# Tuning a nanobody against a Streptomyces thioredoxin

The target is putative thioredoxin 2 from Streptomyces coelicolor.

Target sequence: MTSTVELTKENFDQTVTDNEFVLIDFWAEWCGPCKQFGPVYEKAAEANPDLVFGKVDTEAQPELAQAFGISSIPTLMIVREQVAVFAQPGALPEAALTDVIGQARKLDMDEVRKAVAEQQAQAGQNGQEGQEGQ

Starting nanobody, numbered sequentially along the chain: QVQLVETGGGSVQAGDSLTLSCAASERIDSFLAMGWYRQVPGKEREPVAALIIKLVFTNYADSVEGRFTISRDNAKNTMYLRMSSLKPEDTAVYYCAAGRPGSDSLVYDYWGQGTQVTVSS

Every structure and binding outcome here comes from computation, and none has been measured in an experiment.

## CDR1 and the patch around target Phe12

Step 1 is Leu32His+Asp104Glu. In the starting design, which is our first parent, Leu32 of CDR1 rests against target Lys9, Phe12 and Leu64, while Asp104 of CDR3 only grazes target Lys9. With both mutations, the modelled complex seems more loosely bound.

Binder His32 still meets target Phe12 and hydrogen bonds to target Asp13, but it leaves Lys9 and Leu64. Binder Glu104 finds no lasting partner. Elsewhere, binder Pro101 picks up target Asp13 and binder Asp109 forms a salt bridge with target Lys9, while binder Ile52 and Ser103 lose their respective contacts with target Phe12 and Lys9. A polar ring may suit this greasy patch less well than leucine, though the two mutations cannot be judged separately.

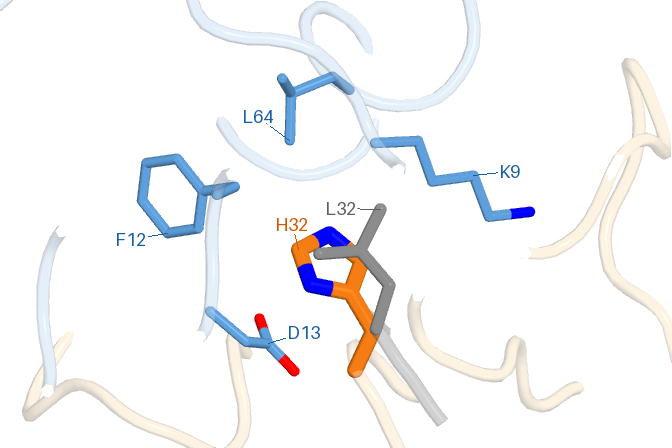
Leu32His, with the old side chain in gray, the new one in orange, and target Lys9, Phe12, Asp13 and Leu64 in blue. The close-ups each come from a single predicted structure, whose polar contacts are dashed; the text goes by what most predictions agree on, which may be fewer bonds.

Step 2 makes Leu32Ser on its own, putting a small hydroxyl side chain where leucine covers target Lys9, Phe12 and Leu64. Once it is in the sequence, predicted affinity is far lower. The binder has no reliable placement on the target, so there are no new contacts to read. Serine is probably too short and too polar to cover the target's Phe12 and Leu64.

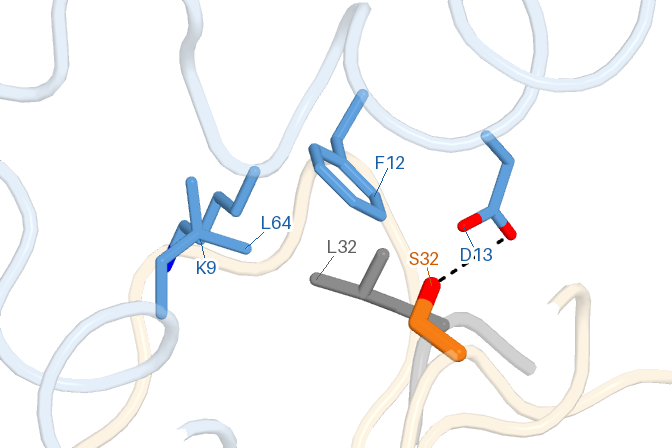
Leu32Ser beside target Lys9, Phe12, Asp13 and Leu64.

Step 3, Leu32Glu, offers the same three target residues a longer, negatively charged side chain. With this mutation, the binder is expected to bind much less tightly, and the starting design remains the parent. Again no dependable binding geometry emerges. Burying a carboxylate against hydrocarbon is costly, and nearby target Asp13 and Glu63 may repel it enough to outweigh any attraction to target Lys9.

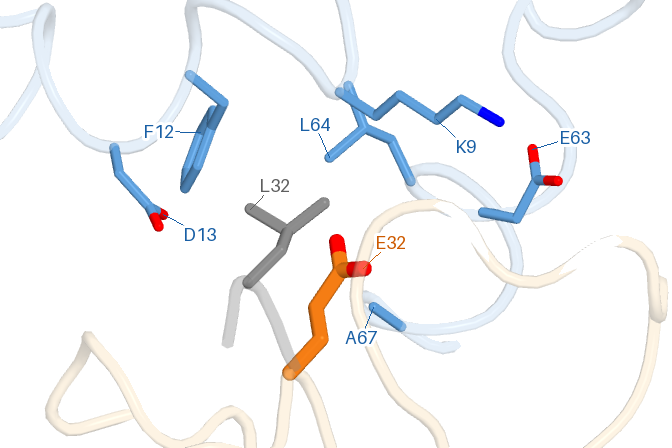
Leu32Glu among target Lys9, Phe12, Asp13, Glu63, Leu64 and Ala67.

## CDR3 between target Lys9 and Glu63

Step 4 is Gly99Asp, at a CDR3 position where glycine only brushes target Glu63. Against the parent, Gly99Asp is predicted to give a better binder, and it is carried forward.

Binder Asp99 forms a salt bridge with target Lys9, although it also sits near the like charge of target Glu63. The nanobody shifts on the surface: its Val107 backbone gains a hydrogen bond to target Glu63, and its Ser103 backbone loses one to target Lys9. The new ion pair and adjusted fit plausibly outweigh the repulsion. Compared with step 3, this shows how much the value of an acid depends on where it goes.

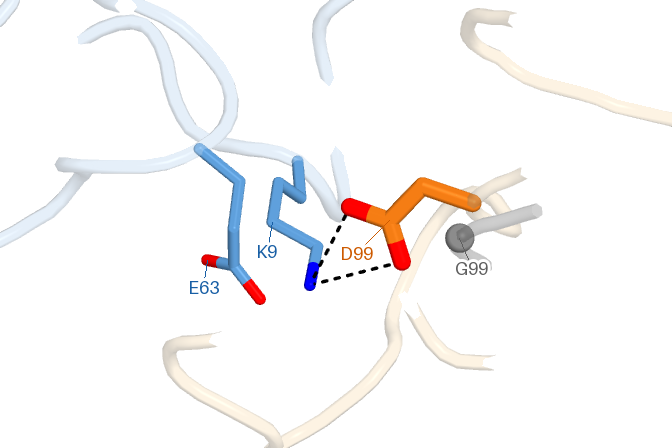
Gly99Asp with target Lys9 and Glu63.

## Where CDR1 and CDR2 meet the target helices

Step 5 is Ile52Phe+Ser105Thr. Ile52 of CDR2 lies against target Ala67 and Phe68, and the backbone of Ser105 in CDR3 hydrogen bonds to target Lys9. With this pair, the design is predicted to rank far below the parent as a binder.

Binder Phe52 reaches target Phe12 and Leu64 as well as the old partners, and binder Leu55 gains target Val83. However, binder Leu32 comes off target Leu64, Leu55 comes off target Val16, and binder Thr105 only skims target Lys9 and Glu63. The larger ring may crowd its neighbors, or the lost CDR3 hydrogen bond may matter more. Extra contacts at one residue need not improve the whole interface.

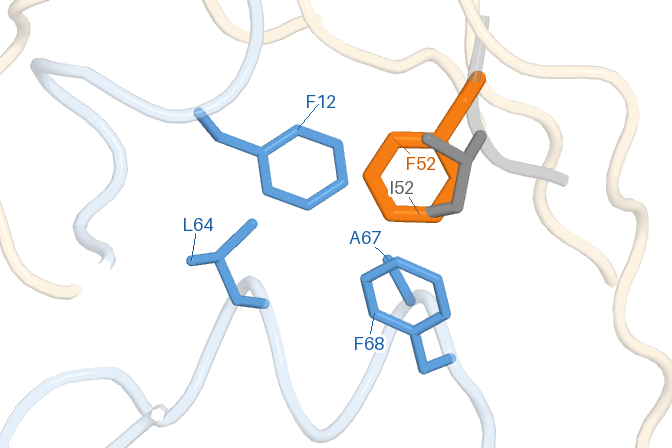
Ile52Phe with target Phe12, Leu64, Ala67 and Phe68.

Step 6, Leu32Phe, puts an aromatic ring in place of the CDR1 leucine that touches target Lys9, Phe12 and Leu64. The computed binding call is a loss. Binder Phe32 keeps target Phe12 and Leu64 but gives up Lys9, and binder Ala50 no longer meets target Ala67. Hydrophobicity alone seems insufficient here, and leucine's branched shape may fit this parent better than a flat ring.

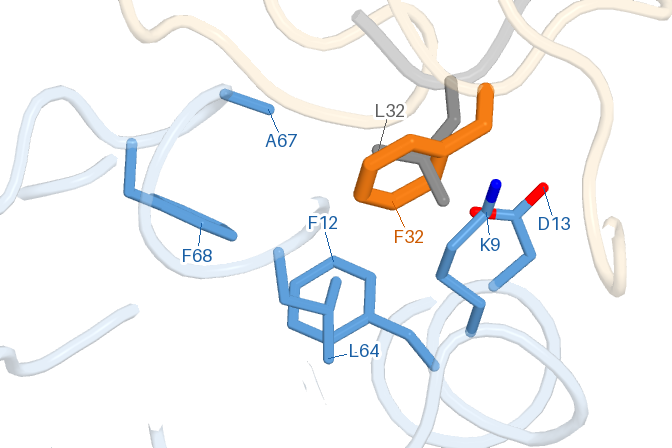
Leu32Phe near target Lys9, Phe12, Asp13, Leu64, Ala67 and Phe68.

## CDR2 along the target strand and helices

Step 7 is Val56Gly+Asp99Gly. Val56 of CDR2 makes backbone-to-backbone hydrogen bonds with target Gln82 and Ala84, much like an added β-strand, and its side chain touches target Val83 and Val116. Binder Asp99 supplies the salt bridge to target Lys9. With both turned to glycine, the modelled complex seems far more loosely bound.

No trustworthy arrangement of the two proteins results. Glycine can still form backbone hydrogen bonds, but it lacks valine's packing and preference for an extended chain, so the strand pairing may weaken. Because the step also undoes the gain from step 4, Val56Gly cannot take all the blame.

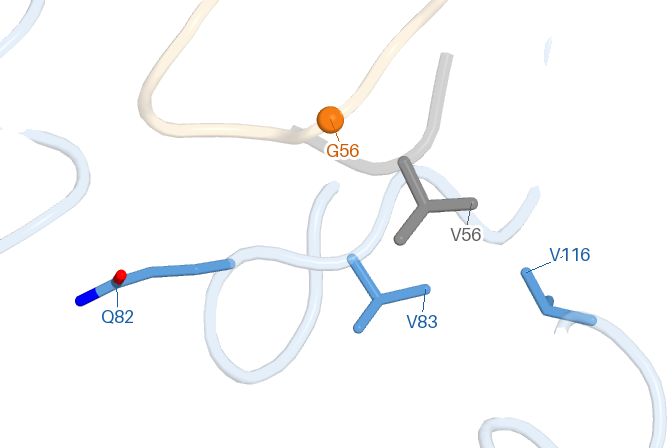
Val56Gly alongside target Gln82, Val83 and Val116.

Step 8, Lys54Glu, reverses the charge of a CDR2 residue that leans on target Asp13. Once it is in the sequence, affinity is expected to be lower. Binder Glu54 still touches target Asp13, which now brings two negative charges together. With no other contacts changing, repulsion is the simplest explanation.

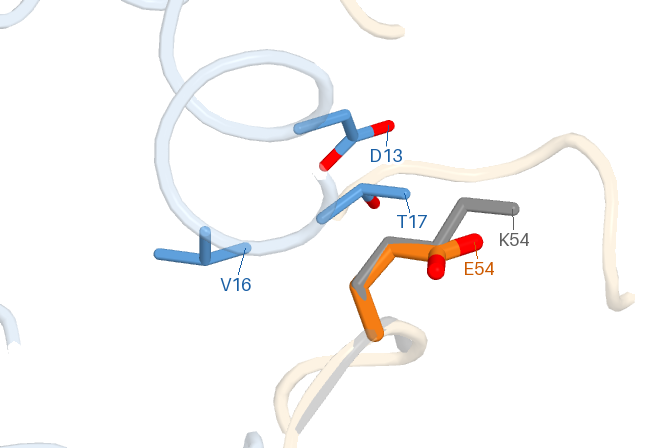
Lys54Glu next to target Asp13, Val16 and Thr17.

Step 9 is Asn59Gly. This CDR2 asparagine hydrogen bonds to the backbone of target Ala67 and nestles against target Phe68 and Gly69, where a helix ends. With glycine there, the binder is expected to bind much less tightly.

Binder Gly59 hardly reaches those residues. Binder Leu32 also loses target Leu64, and framework Tyr37 loses target Gln66. Helix ends expose backbone groups that an amide can satisfy, so the asparagine probably acts as an anchor that also keeps other parts of the binder seated.

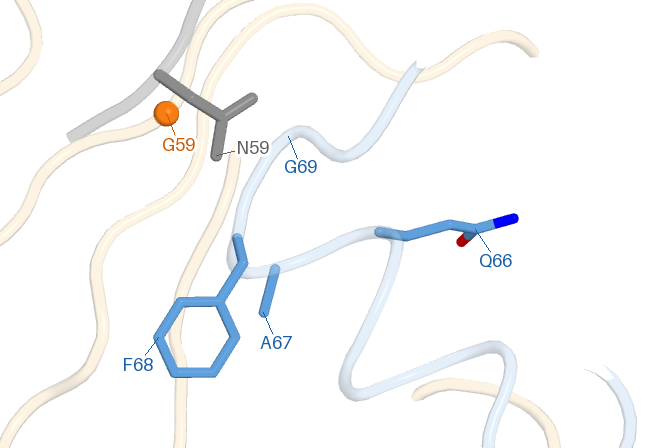
Asn59Gly with target Gln66, Ala67, Phe68 and Gly69.

Step 10 is Leu55Ile+Phe57Tyr, both in CDR2. Binder Leu55 sits among target Phe12, Val16, Phe68, Val79 and Gln82, and binder Phe57 lies against target Phe68, Met77 and Ala84. Against the parent, the pair is predicted to make a better binder, and both mutations join Asp99 in the new parent.

Binder Ile55 keeps all the leucine's partners except target Phe12. Binder Tyr57 preserves the ring contacts and adds a hydrogen bond to the backbone of target Phe68. Meanwhile, binder Tyr108 moves from target Glu63 to Ala67, a contact that binder Ala50 loses. Adding a hydrogen bond while retaining the packing is an appealing explanation, but neither mutation is tested alone.

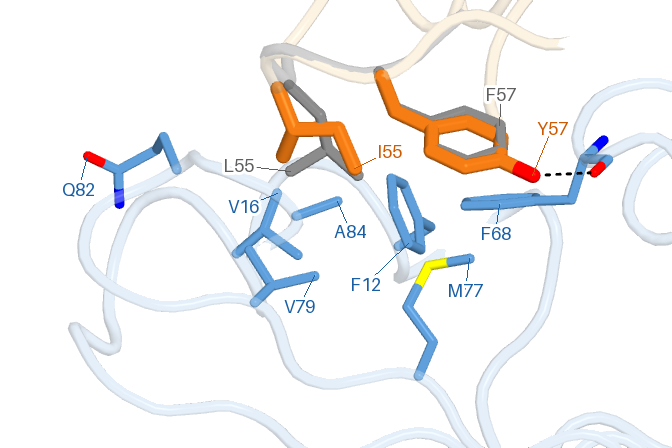
Leu55Ile+Phe57Tyr among target Phe12, Val16, Phe68, Met77, Val79, Gln82 and Ala84.

## The middle of the CDR3 loop

Step 11 is Pro101Asn, at a CDR3 proline that has only glancing contact with target Lys9 and Asp13. With this mutation, the design is predicted to rank well below the parent as a binder.

Binder Asn101 likewise just skims target Lys9, Glu10 and Asp13, and the large loss comes with changes further along the loop. Backbone hydrogen bonds from binder Gly102 to target Lys9 and from binder Val107 to target Glu63 disappear, and binder Tyr108 leaves target Ala67. Proline's ring restricts the backbone, so it likely holds CDR3 in a shape that lets other residues engage.

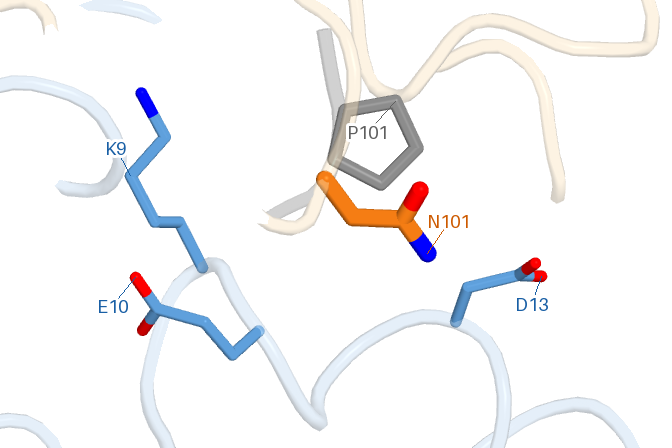
Pro101Asn near target Lys9, Glu10 and Asp13.

Step 12 is Asp104Gly+Leu106Gly. Binder Asp104 has no consistent partner, while binder Leu106 touches target Pro62 and hydrogen bonds through its backbone to target Glu63. The computed binding call is a gain, and this design becomes the parent.

Binder Gly106 keeps the backbone bond without the Pro62 contact, binder Gly104 lightly brushes target Lys9 and Glu63, and binder Ser105 loses its bond to target Lys9. These changes do not readily explain the gain. Glycines may let the loop turn with less strain, or removing an acid near target Glu63 may help.

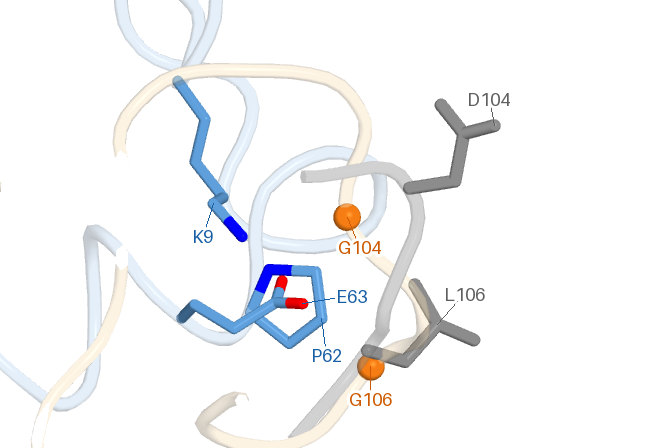
Asp104Gly+Leu106Gly with target Lys9, Pro62 and Glu63.

## Across the CDR loops

Step 13 is Leu32Phe+Ile53Val. In this parent, Leu32 of CDR1 touches target Lys9 and Leu64, and Ile53 of CDR2 has no stable contact with the target. With both mutations, the modelled complex seems about as tightly bound, and the parent stays.

Binder Phe32 rests on target Phe12 and Leu64, and binder Val53 remains unengaged. Binder Ile52, Gly102 and Tyr108 lose their respective contacts with target Phe12, Lys9 and Ala67. Phenylalanine alone is a predicted loss in step 6, so either Val53 or the mutations adopted since may help accommodate it.

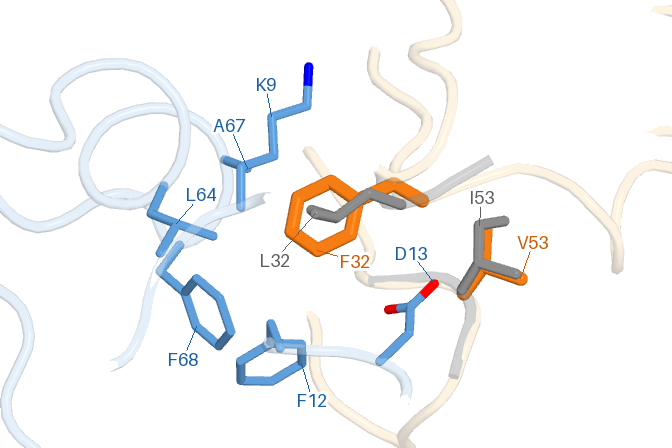
Leu32Phe+Ile53Val with target Lys9, Phe12, Asp13, Leu64, Ala67 and Phe68.

Step 14 is Ala33Val+Asp99Gly. Ala33 of CDR1 just reaches target Ala67, while binder Asp99 pairs with target Lys9 close to target Glu63. Once both are in the sequence, predicted affinity is essentially unchanged, and neither is kept.

Binder Val33 now sits against target Ala67, and binder Gly99 has no regular partner. The nanobody shifts, so its Gly106 backbone bonds to target Lys9 instead of Glu63, its Val107 meets target Glu63 and Gln66, and its Tyr108 leaves target Ala67. New packing may offset the missing salt bridge, or the more glycine-rich loop may depend on it less.

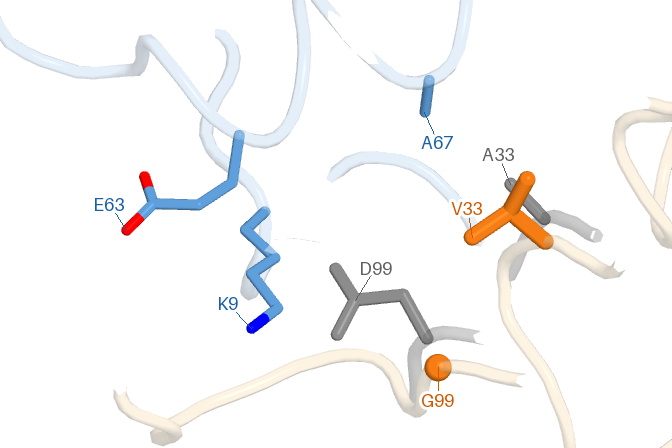
Ala33Val+Asp99Gly with target Lys9, Glu63 and Ala67.

Step 15 is Ile55Thr+Gly106Asn. Ile55 of CDR2 fits among target Val16, Phe68, Val79 and Gln82, and the backbone of Gly106 in CDR3 bonds to target Glu63. With this pair, the binder is expected to bind far less tightly.

Binder Thr55 touches target Phe12 and Val79 but loses the other side-chain contacts, and it takes over the backbone bond to target Ala84 from binder Val56. Binder Asn106 only grazes target Lys9 and Glu63. Binder Ser103 gains a hydrogen bond to target Lys9, while binder Tyr108 loses target Ala67. A smaller, polar residue in the hydrophobic pocket and a disturbed CDR3 turn could each contribute.

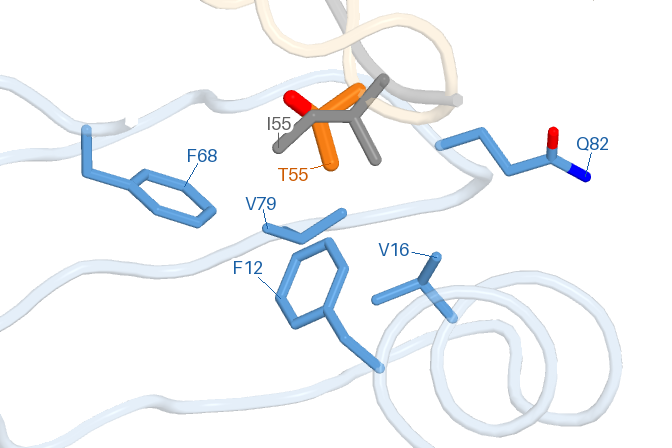
Ile55Thr among target Phe12, Val16, Phe68, Val79 and Gln82.

## The whole interface

The best design is the one from step 12, carrying Leu55Ile+Phe57Tyr+Gly99Asp+Asp104Gly+Leu106Gly. It is predicted to bind far better than the starting nanobody, and its interface is modelled with confidence.

Final sequence: QVQLVETGGGSVQAGDSLTLSCAASERIDSFLAMGWYRQVPGKEREPVAALIIKIVYTNYADSVEGRFTISRDNAKNTMYLRMSSLKPEDTAVYYCAADRPGSGSGVYDYWGQGTQVTVSS

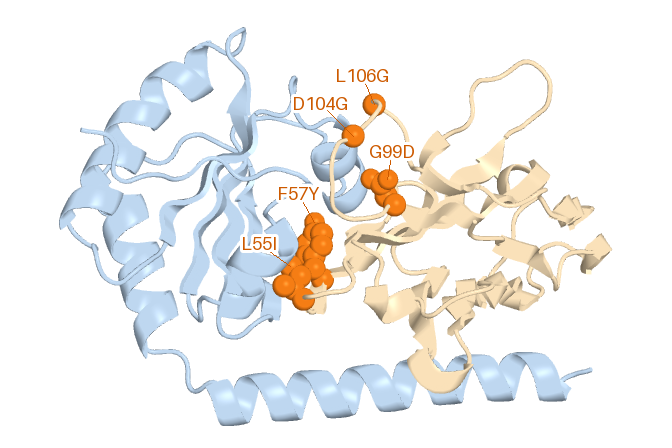
The whole final complex, with the target in pale blue, the binder in pale orange and the side chains that differ from the start as orange spheres.

The predictions favor a binder that covers the target's hydrophobic surface around Phe12, Val16, Leu64, Phe68 and Val79 with medium-sized aliphatic side chains, here Leu32, Ile52 and Ile55. CDR2 also engages the target's backbone: binder Val56 pairs with target Gln82 and Ala84, while the hydroxyl of binder Tyr57 and the amide of binder Asn59 bond to the helix end at target Phe68 and Ala67.

In CDR3, they favor Pro101 together with glycines at 104 and 106, in a loop that presents its backbone to target Lys9 and Glu63. An aspartate at binder position 99 can pair with target Lys9, though glycine does about as well in the later loop when accompanied by binder Val33.

On the binder, the predictions argue against polar or acidic residues at 32, an acid at 54, and removing Asn59 or Pro101. Phenylalanine at 32 is neutral at best. An aromatic ring at 52, threonine at 55 and glycine at 56 also look best avoided, though each is seen only alongside a CDR3 mutation that may share the blame.